# Tuning a minibinder against streptomycin adenylyltransferase

Target, streptomycin adenylyltransferase from Eubacteriales: MRTYDAIEKVSQVIIKDGICEAILVKGSIGRGDDDEFSDVDMYIVVTNENRESFLERRLEYLGNYLPLIYAEQVNFVAEQIVAIYNNGLHFDLYTVTADTMPHTDKAKIIYDPSGKFADYAAELKTVTKEELADCFNDSLYNFVEADGAYRRMNYPWASRIMDNSIAESAKLLRYLYDKDYAYLGLKKINEVIPEEQFIWLTEASANLNKEGFSKANGYIIKILEFVIGNMEDDVKCLFNLKFFEWMKVNLNTTLFT

Starting minibinder: QPYSVAGYEFEDYDELEAFLAHRPDRAARRLLRRLERARAEGNEVELEYLMEEMYKYLRYWLF

The two are predicted to dock like this:
């Protein structure tokens, strides 16, 4: 598999140079749910002493697998090269220190001779009831804004607005079945929710266009009704159900769904 | 340390909050509220998750 070939080639040259303390891989490979389409999210743990030298050589190290067709320097979560190889593989190369390594997900340890990450454990975060309520309530507002855009014949904008409601609906659905990973939303959601609910998401997405807009809204409403019927009482009490019932019958784009 | 992604640069969380506050979309408003709360509470775990979510927002969800 191209992912593991790239991991091996890139990690071995970095290890041979003796410039890193450890190498970890996160994302689907770190979680063990990877496939042939997965990206590589590789974290190179360096000392402060070696950090600048490593940063200068990142493109050289990445080039030990295949030629790059794209590379972008990012510094947000950590210093990062966003790379794409000429075979289409997306490779994120992060540079961290032991103190700055994020623990937001499971990781696979590729190299850790000192055992600095022997006790590595993901600090899982379950979405709060307030976050779930925000997803539900803000998605209702999207119907109102999208209705206005649609009635002004700005169909691309209306669809863009409701695409956000699909993402929010996906997070709500995922919470019901995959609570600890609800924050991942649509990512691999077809593998964690029942086929019937996945079909509702698929139909909503397929119909976000001029001709299908009401049908798409109907599927999103169906998802929200399912969420209401299956959500914990202390979360459901934060849902603006009065607004939900109002928007179902008061908007041109929802009235006959 | 300055944050940089997708052509945006922020000196600190205050600049990132200001950017989110001027966005018209509700996703930015939710991120802003979570960021403000996490900073006020010193919630390091939430801050780590927020950085990843804001990265995705800045890279994939703008407009």
């Amino acid at each position: 598999m191209r992912t593991y070939d790239a991991i091996e080639k890139v990690s071995q040259v970095i290890i041979k140079d003796g410039i890193c303390e450890a190498i970890l891989v996160k994302g689907s490979i770190g979680r063990g749910d990877d496939d042939e389409f997965s990206d590589v999210d590789m974290y190179i743990v360096v000392t402060n002493e070696n950090r600048e030298s490593f940063l200068e050589r990142r493109l050289e190290y990445l080039g030990n697998y295949l030629p790059l067709i794209y590379a972008e320097q990012v510094n947000f979560v950590a210093e990062q090269i966003v790379a794409i190889y000429n075979n289409g593989l997306h490779f994120d190369l992060y540079t961290v220190t032991a103190d700055t390594m994020p623990h937001t997900d499971k990781a696979k340890i590729i190299y850790d001779p000192s055992g600095k990450f022997a006790d590595y454990a993901a600090e899982l975060k379950t979405v709060t009831k307030e976050e779930l309520a925000d997803c539900f309530n803000d998605s209702l507002y999207n119907f109102v804004e999208a209705d206005g855009a649609y009635r002004r014949m700005n169909y691309p904008w209306a669809s863009r607005i409701m695409d956000n409601s699909i993402a929010e609906s996906a997070k709500l659905l995922r919470y019901l079945y995959d609570k600890d990973y609800a924050y991942l939303g649509l990512k691999k959601i077809n593998e964690v929710i029942p086929e019937e609910q996945f079909i509702w998401l698929t139909e909503a997405s397929a119909n976000l266009n001029k001709e299908g807009f009401s049908k798409a809204n109907g599927y999103i409403i169906k998802i929200l009704e399912f969420v209401i019927g299956n959500m914990e009482d202390d979360v459901k009490c934060l849902f603006n159900l009065k607004f939900f019932e109002w928007m179902k019958v008061n908007l041109n784009t929802t009235l006959f769904t | 340390q300055p944050y940089s992604v997708a052509g945006y640069e922020f000196e600190d969380y205050d600049e990132l909050e200001a950017f989110l506050a001027h966005r018209p979309d509700r996703a930015a408003r939710r991120l802003l509220r979570r960021l403000e709360r996490a900073r006020a509470e010193g919630n390091e775990v939430e801050l780590e998750y927020l950085m990843e979510e804001m990265y995705k927002y800045l890279r994939y969800w703008l407009f």

All structures and binding outcomes described here were predicted by computation, and none was measured.

## Step 1: R59N

R59N, in the binder's third helix, was predicted to bind far more weakly than the starting sequence. Arg59 had formed a salt bridge with target Glu72 and rested against target Val82. With the shorter, neutral asparagine, the binder could not be placed reliably, suggesting that reach and positive charge mattered here. The start remained the parent sequence.

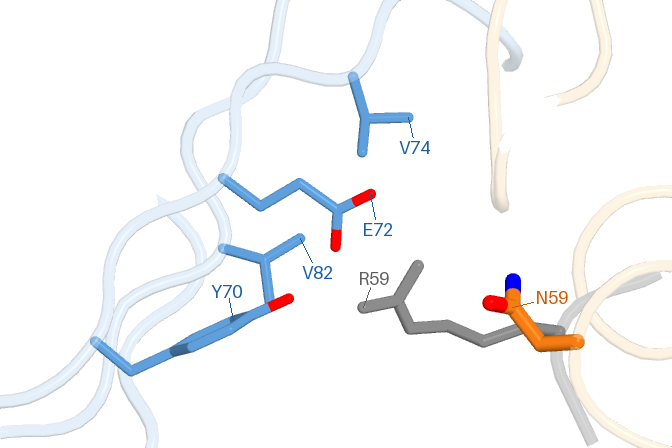
R59N near target Glu72 and Val82, with the old side chain in gray, the new one in orange and target residues in blue. The close-ups each come from a single predicted structure, whose polar contacts are dashed; the text counts only contacts that most of the models share.

## Step 2: R26E/R59E

R26E/R59E brought a large predicted loss and was discarded. Binder Arg26, in the second helix, had paired with target Asp138, as binder Arg59 had with target Glu72. No trustworthy binding mode emerged. Both glutamates would probably face repelling carboxylates, although their effects could not be separated.

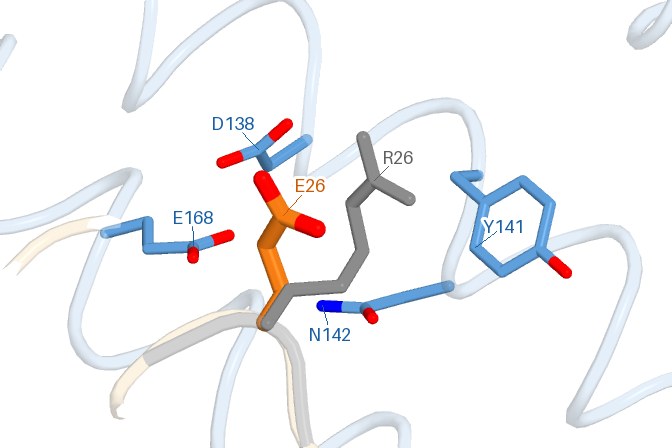
R26E, overlaid on the earlier design's pose, with target Asp138 and Tyr141.

## Step 3: E46K/W61F/F63Y

E46K/W61F/F63Y was predicted to diminish binding and was not kept. In the third helix, E46K removed a salt bridge to target Lys125 and made no lasting contact in return. In the binder's tail, Phe61 only grazed target Arg160, while Tyr63 settled against target Trp157. The lost charge pair was a plausible but unproven cause.

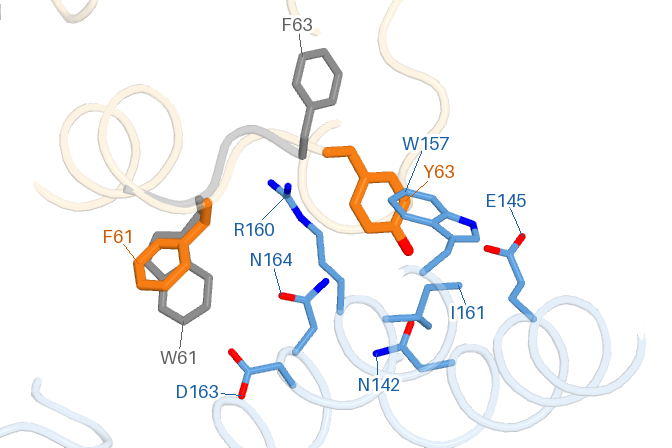
F63Y and W61F with target Trp157, Arg160 and Asn164.

## Step 4: R26M

R26M was predicted to destabilize the complex, so the parent sequence stood. Methionine preserved the arginine's packing against target Tyr141 but could not form its salt bridge to target Asp138. New contacts elsewhere, including one between binder Arg37 and target Asp134, apparently did not make up for the missing charge.

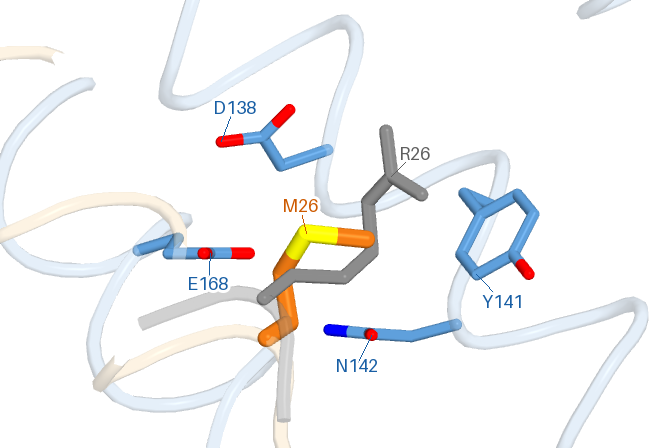
R26M beside target Asp138 and Tyr141.

## Step 5: P2T/R59S

P2T/R59S gave a predicted loss and was dropped. Near the binder's N-terminus, Thr2 kept proline's backbone hydrogen bond to target Asn75. Binder Ser59 lost the contacts with target Glu72 and Val82, making it the likelier cause. The contacts did not explain why this variant fared less badly than R59N.

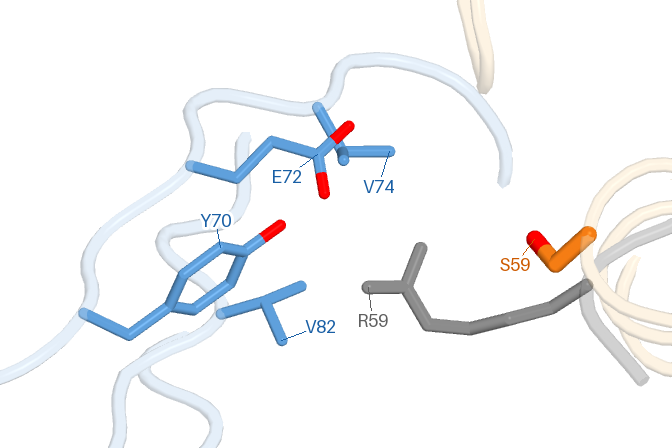
R59S with target Glu72 and Val82.

## Step 6: R26T/E46L

The R26T/E46L variant was predicted to bind more weakly and was set aside. Binder Thr26 touched target Tyr141 and Glu145, while binder Leu46 merely brushed target Lys125 and Glu131. Each mutation removed a salt bridge, to target Asp138 and Lys125 respectively, so either could have contributed.

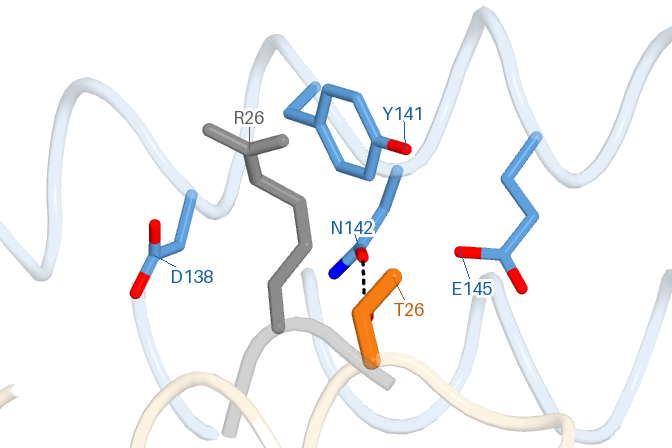
R26T among target Asp138, Tyr141 and Glu145.

## Step 7: R30N/M51V

A predicted loss followed R30N/M51V, leaving the parent sequence unchanged. In the binder's second helix, Arg30 had bridged target Asp138 and Glu168, whereas asparagine offered only a hydrogen bond to Asp138. In its third helix, Val51 still met target Phe76 and also reached Val77. With that packing preserved, the missing charge seemed the stronger explanation.

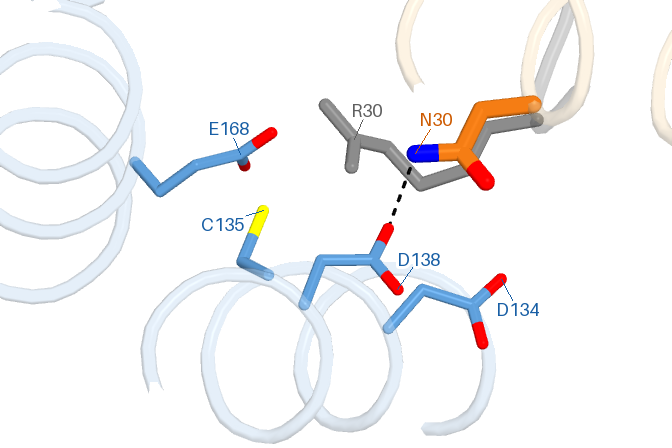
R30N with target Asp134, Asp138 and Glu168.

## Step 8: R34E/M51N

R34E/M51N was predicted to destabilize the complex severely and was rejected. Binder Arg34, in the second helix, had paired with target Glu131, and binder Met51 had lain against target Phe76. The variant had no dependable placement. Charge repulsion at the first site, a polar amide against an aromatic ring at the second, or both could have been responsible.

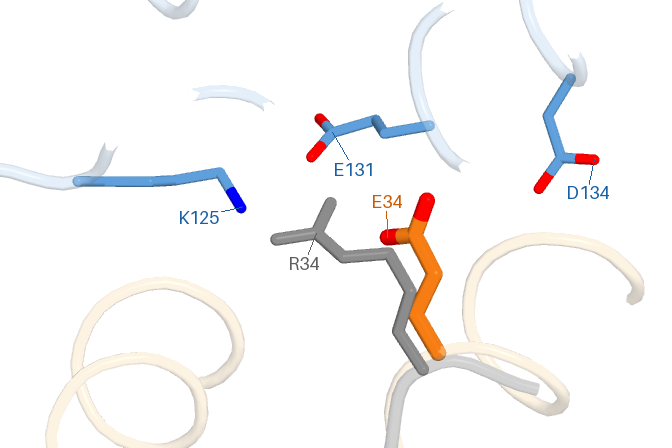
R34E near target Lys125, Glu131 and Asp134.

## Step 9: F10R

F10R, in the binder's second strand, produced a large predicted loss and was discarded. Phe10 had only skimmed target Phe76, so direct contact hardly explained why the variant lacked a convincing bound position. The phenylalanine may have supported the binder's own hydrophobic packing, a role poorly suited to a charged arginine.

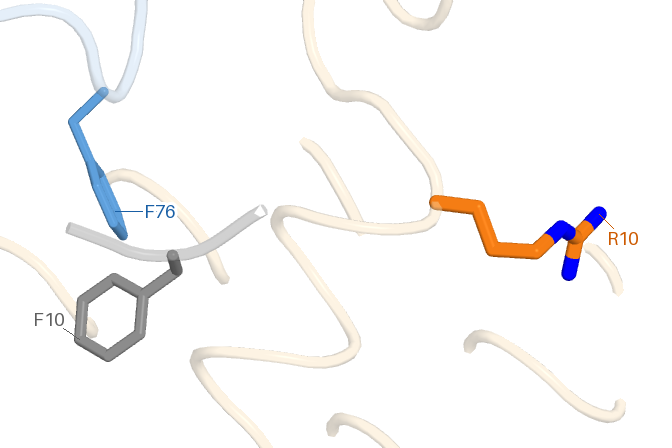
F10R, superimposed on the earlier design's pose, with target Phe76.

## Step 10: V5A/E48Q/M51I

V5A/E48Q/M51I left predicted binding about the same, and the parent sequence was retained. Ala5, in the binder's first strand, lost contact with target Val74 but still met Phe76. In the binder's third helix, Gln48 stayed against target Thr104, and Ile51 touched target Phe76 and Val77. Other nonpolar side chains seemed acceptable around Phe76, though opposing effects might have cancelled.

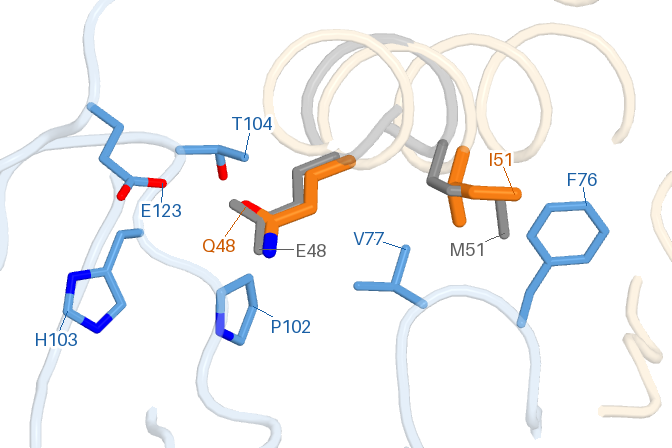
E48Q and M51I with target Phe76, Val77, Thr104 and Glu123.

## Step 11: E48A

E48A was predicted to boost binding, and this variant became the parent sequence. Binder Glu48 had leaned on target Thr104 while sitting near the like-charged target Glu123. Alanine gave up most of that packing but removed the charge, probably easing repulsion. Since neutral glutamine had brought no predicted gain in the step 10 combination, alanine's small size or preference for helices may also have helped.

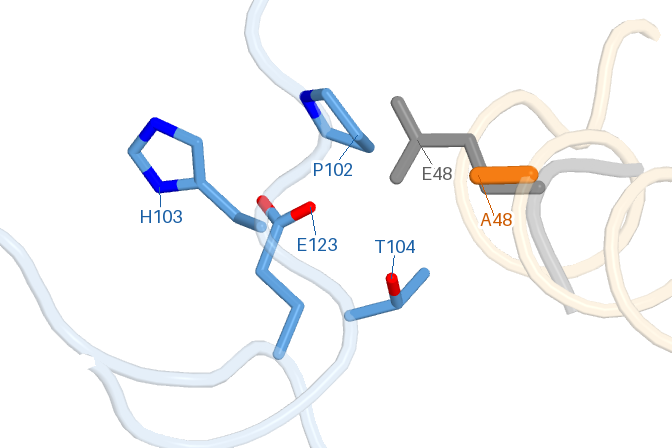
E48A beside target Thr104 and Glu123.

## Step 12: R26M

On the new parent sequence, R26M was again predicted to diminish binding and was not adopted. Methionine lay against both target Asp138 and Tyr141, but the salt bridge was gone, and binder Leu16 lost contact with target Phe76. The repeated result strengthened the inference that packing could not replace positive charge at position 26.

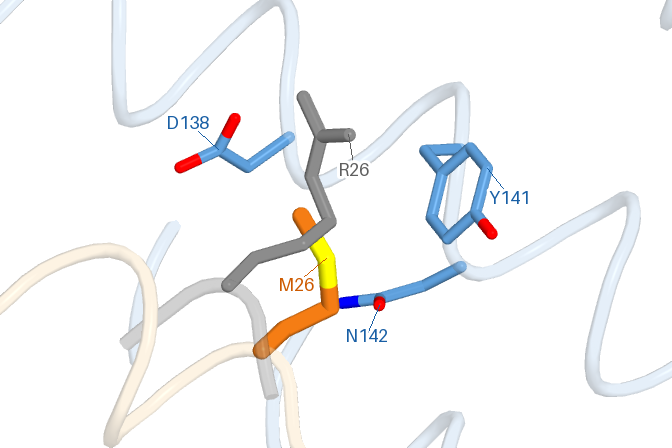
R26M with target Asp138, Tyr141 and Asn142.

## Step 13: Y49H/K56D

Y49H/K56D, both in the third helix, yielded a predicted gain and was carried forward. Binder His49 no longer reached target Tyr183 but kept tyrosine's packing against target Thr104, Leu124 and Lys125 and its hydrogen bond to the Glu123 backbone. Binder Lys56 had made no persistent contact in the parent sequence, whereas Asp56 formed a salt bridge with target Lys187. That pairing offered the clearest explanation, although neither mutation was tested alone.

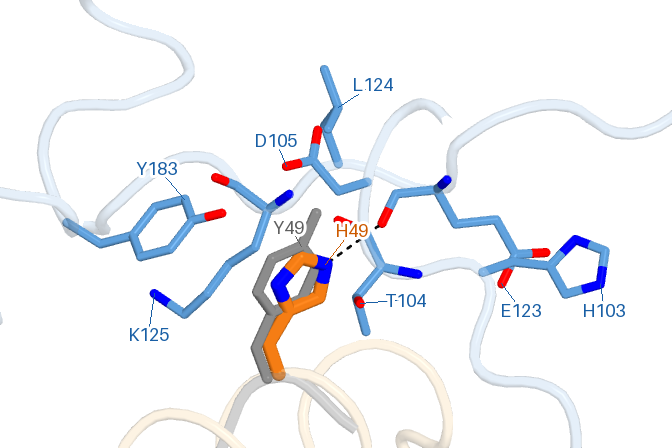
Y49H among target Thr104, Glu123, Leu124, Lys125 and Tyr183.

## Step 14: S4M/D56M/R59Y

S4M/D56M/R59Y was predicted to bind more weakly and was dropped. Met4, in the binder's first strand, kept the backbone pairing with target Asn75 and added packing against Gln73. However, binder Met56 lost the salt bridge to target Lys187, and binder Tyr59 replaced the one to target Glu72 with a hydrogen bond. Those sacrifices probably outweighed the added packing.

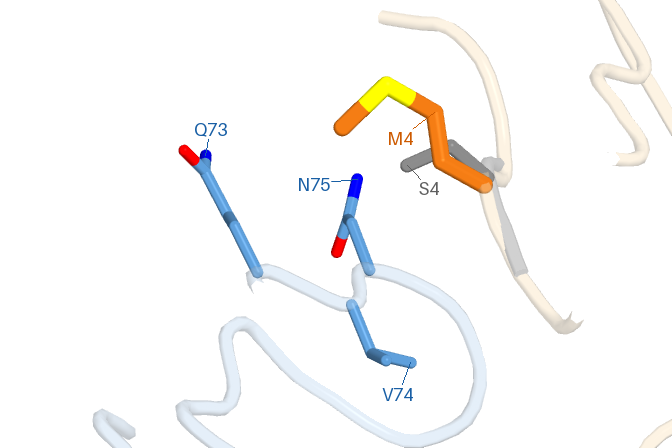
S4M alongside target Gln73, Val74 and Asn75.

## Step 15: S4N/V5A

With S4N/V5A, predicted binding was essentially unchanged, and the parent sequence stayed. Binder Asn4 preserved serine's hydrogen bonds to target Asn75, added one to Gln73, and nestled against Val74 and Asn75. Binder Ala5 again lost contact with target Val74, which may have offset any benefit.

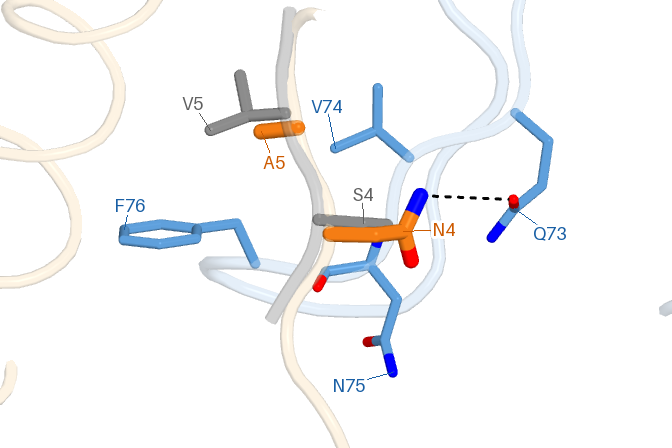
S4N and V5A with target Gln73, Val74, Asn75 and Phe76.

## Step 16: S4N/H22S/W61S

S4N/H22S/W61S was predicted to stabilize the complex, and all three mutations entered the parent sequence. Binder Asn4, whose amide can both donate and accept hydrogen bonds, bonded to the side chain of target Gln73 and the backbones of Gln73 and Asn75. This time binder Val5 remained beside it. Position 22, in the binder's first helix, made no stable target contact before or after, and W61S lost a backbone hydrogen bond to target Arg160. The contacts pointed toward Asn4, but either serine could also have contributed.

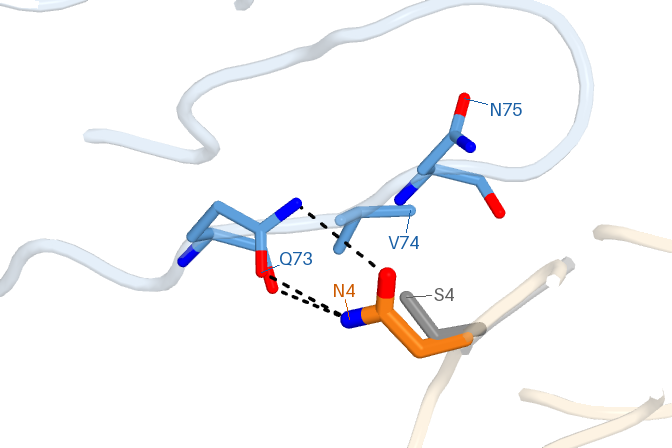
S4N alongside target Gln73, Val74 and Asn75.

## Step 17: F63M

F63M made no appreciable difference to predicted binding and was not kept. At the binder's C-terminus, phenylalanine had rested on target Trp157, while methionine lay against target Arg160. One peripheral contact appeared to substitute for another.

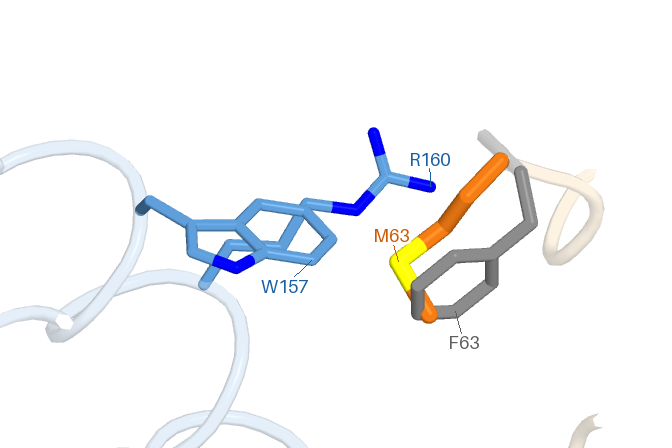
F63M with target Trp157 and Arg160.

## The resulting design

The best design came from step 16 and carried S4N/H22S/E48A/Y49H/K56D/W61S. It was predicted to bind far more tightly than the starting minibinder, with a confidently modelled interface.

Final sequence: QPYNVAGYEFEDYDELEAFLASRPDRAARRLLRRLERARAEGNEVELAHLMEEMYDYLRYSLF

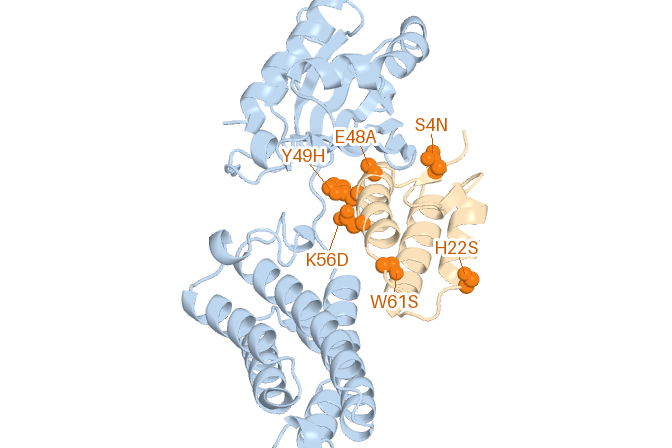
The whole final complex, with the target in pale blue, the binder in pale orange and side chains that differ from the start as orange spheres.

## What the predictions favor against this target

The predictions favor long, positive side chains opposite the target's acidic residues. The firmest evidence is for binder Arg59 with target Glu72 and binder Arg26 with target Asp138. Binder Arg30, Arg33 and Arg34 extend this pattern across target Glu131, Asp134, Asp138 and Glu168, although none was changed alone. Acidic residues suit the target's lysines, with binder Asp56 facing Lys187 and the untested binder Glu52 facing Lys26.

Around target Phe76, the models favor nonpolar and aromatic side chains, supplied by binder Tyr3, Val5, Leu16, Met51, Met54, Tyr55 and Leu58. Asparagine fits binder position 4, where it hydrogen-bonds along the target strand from Gln73 to Asn75. Near target Thr104 and Glu123, the preferred design has a small, neutral residue at binder position 48 and a ring that can hydrogen-bond at 49.

The predictions argue against neutralizing or reversing the interface arginines, placing an acid beside target Glu123, or replacing binder Phe10 with arginine. More tentatively, because these mutations came with others, they also discourage removing binder Glu46 or making binder position 51 polar.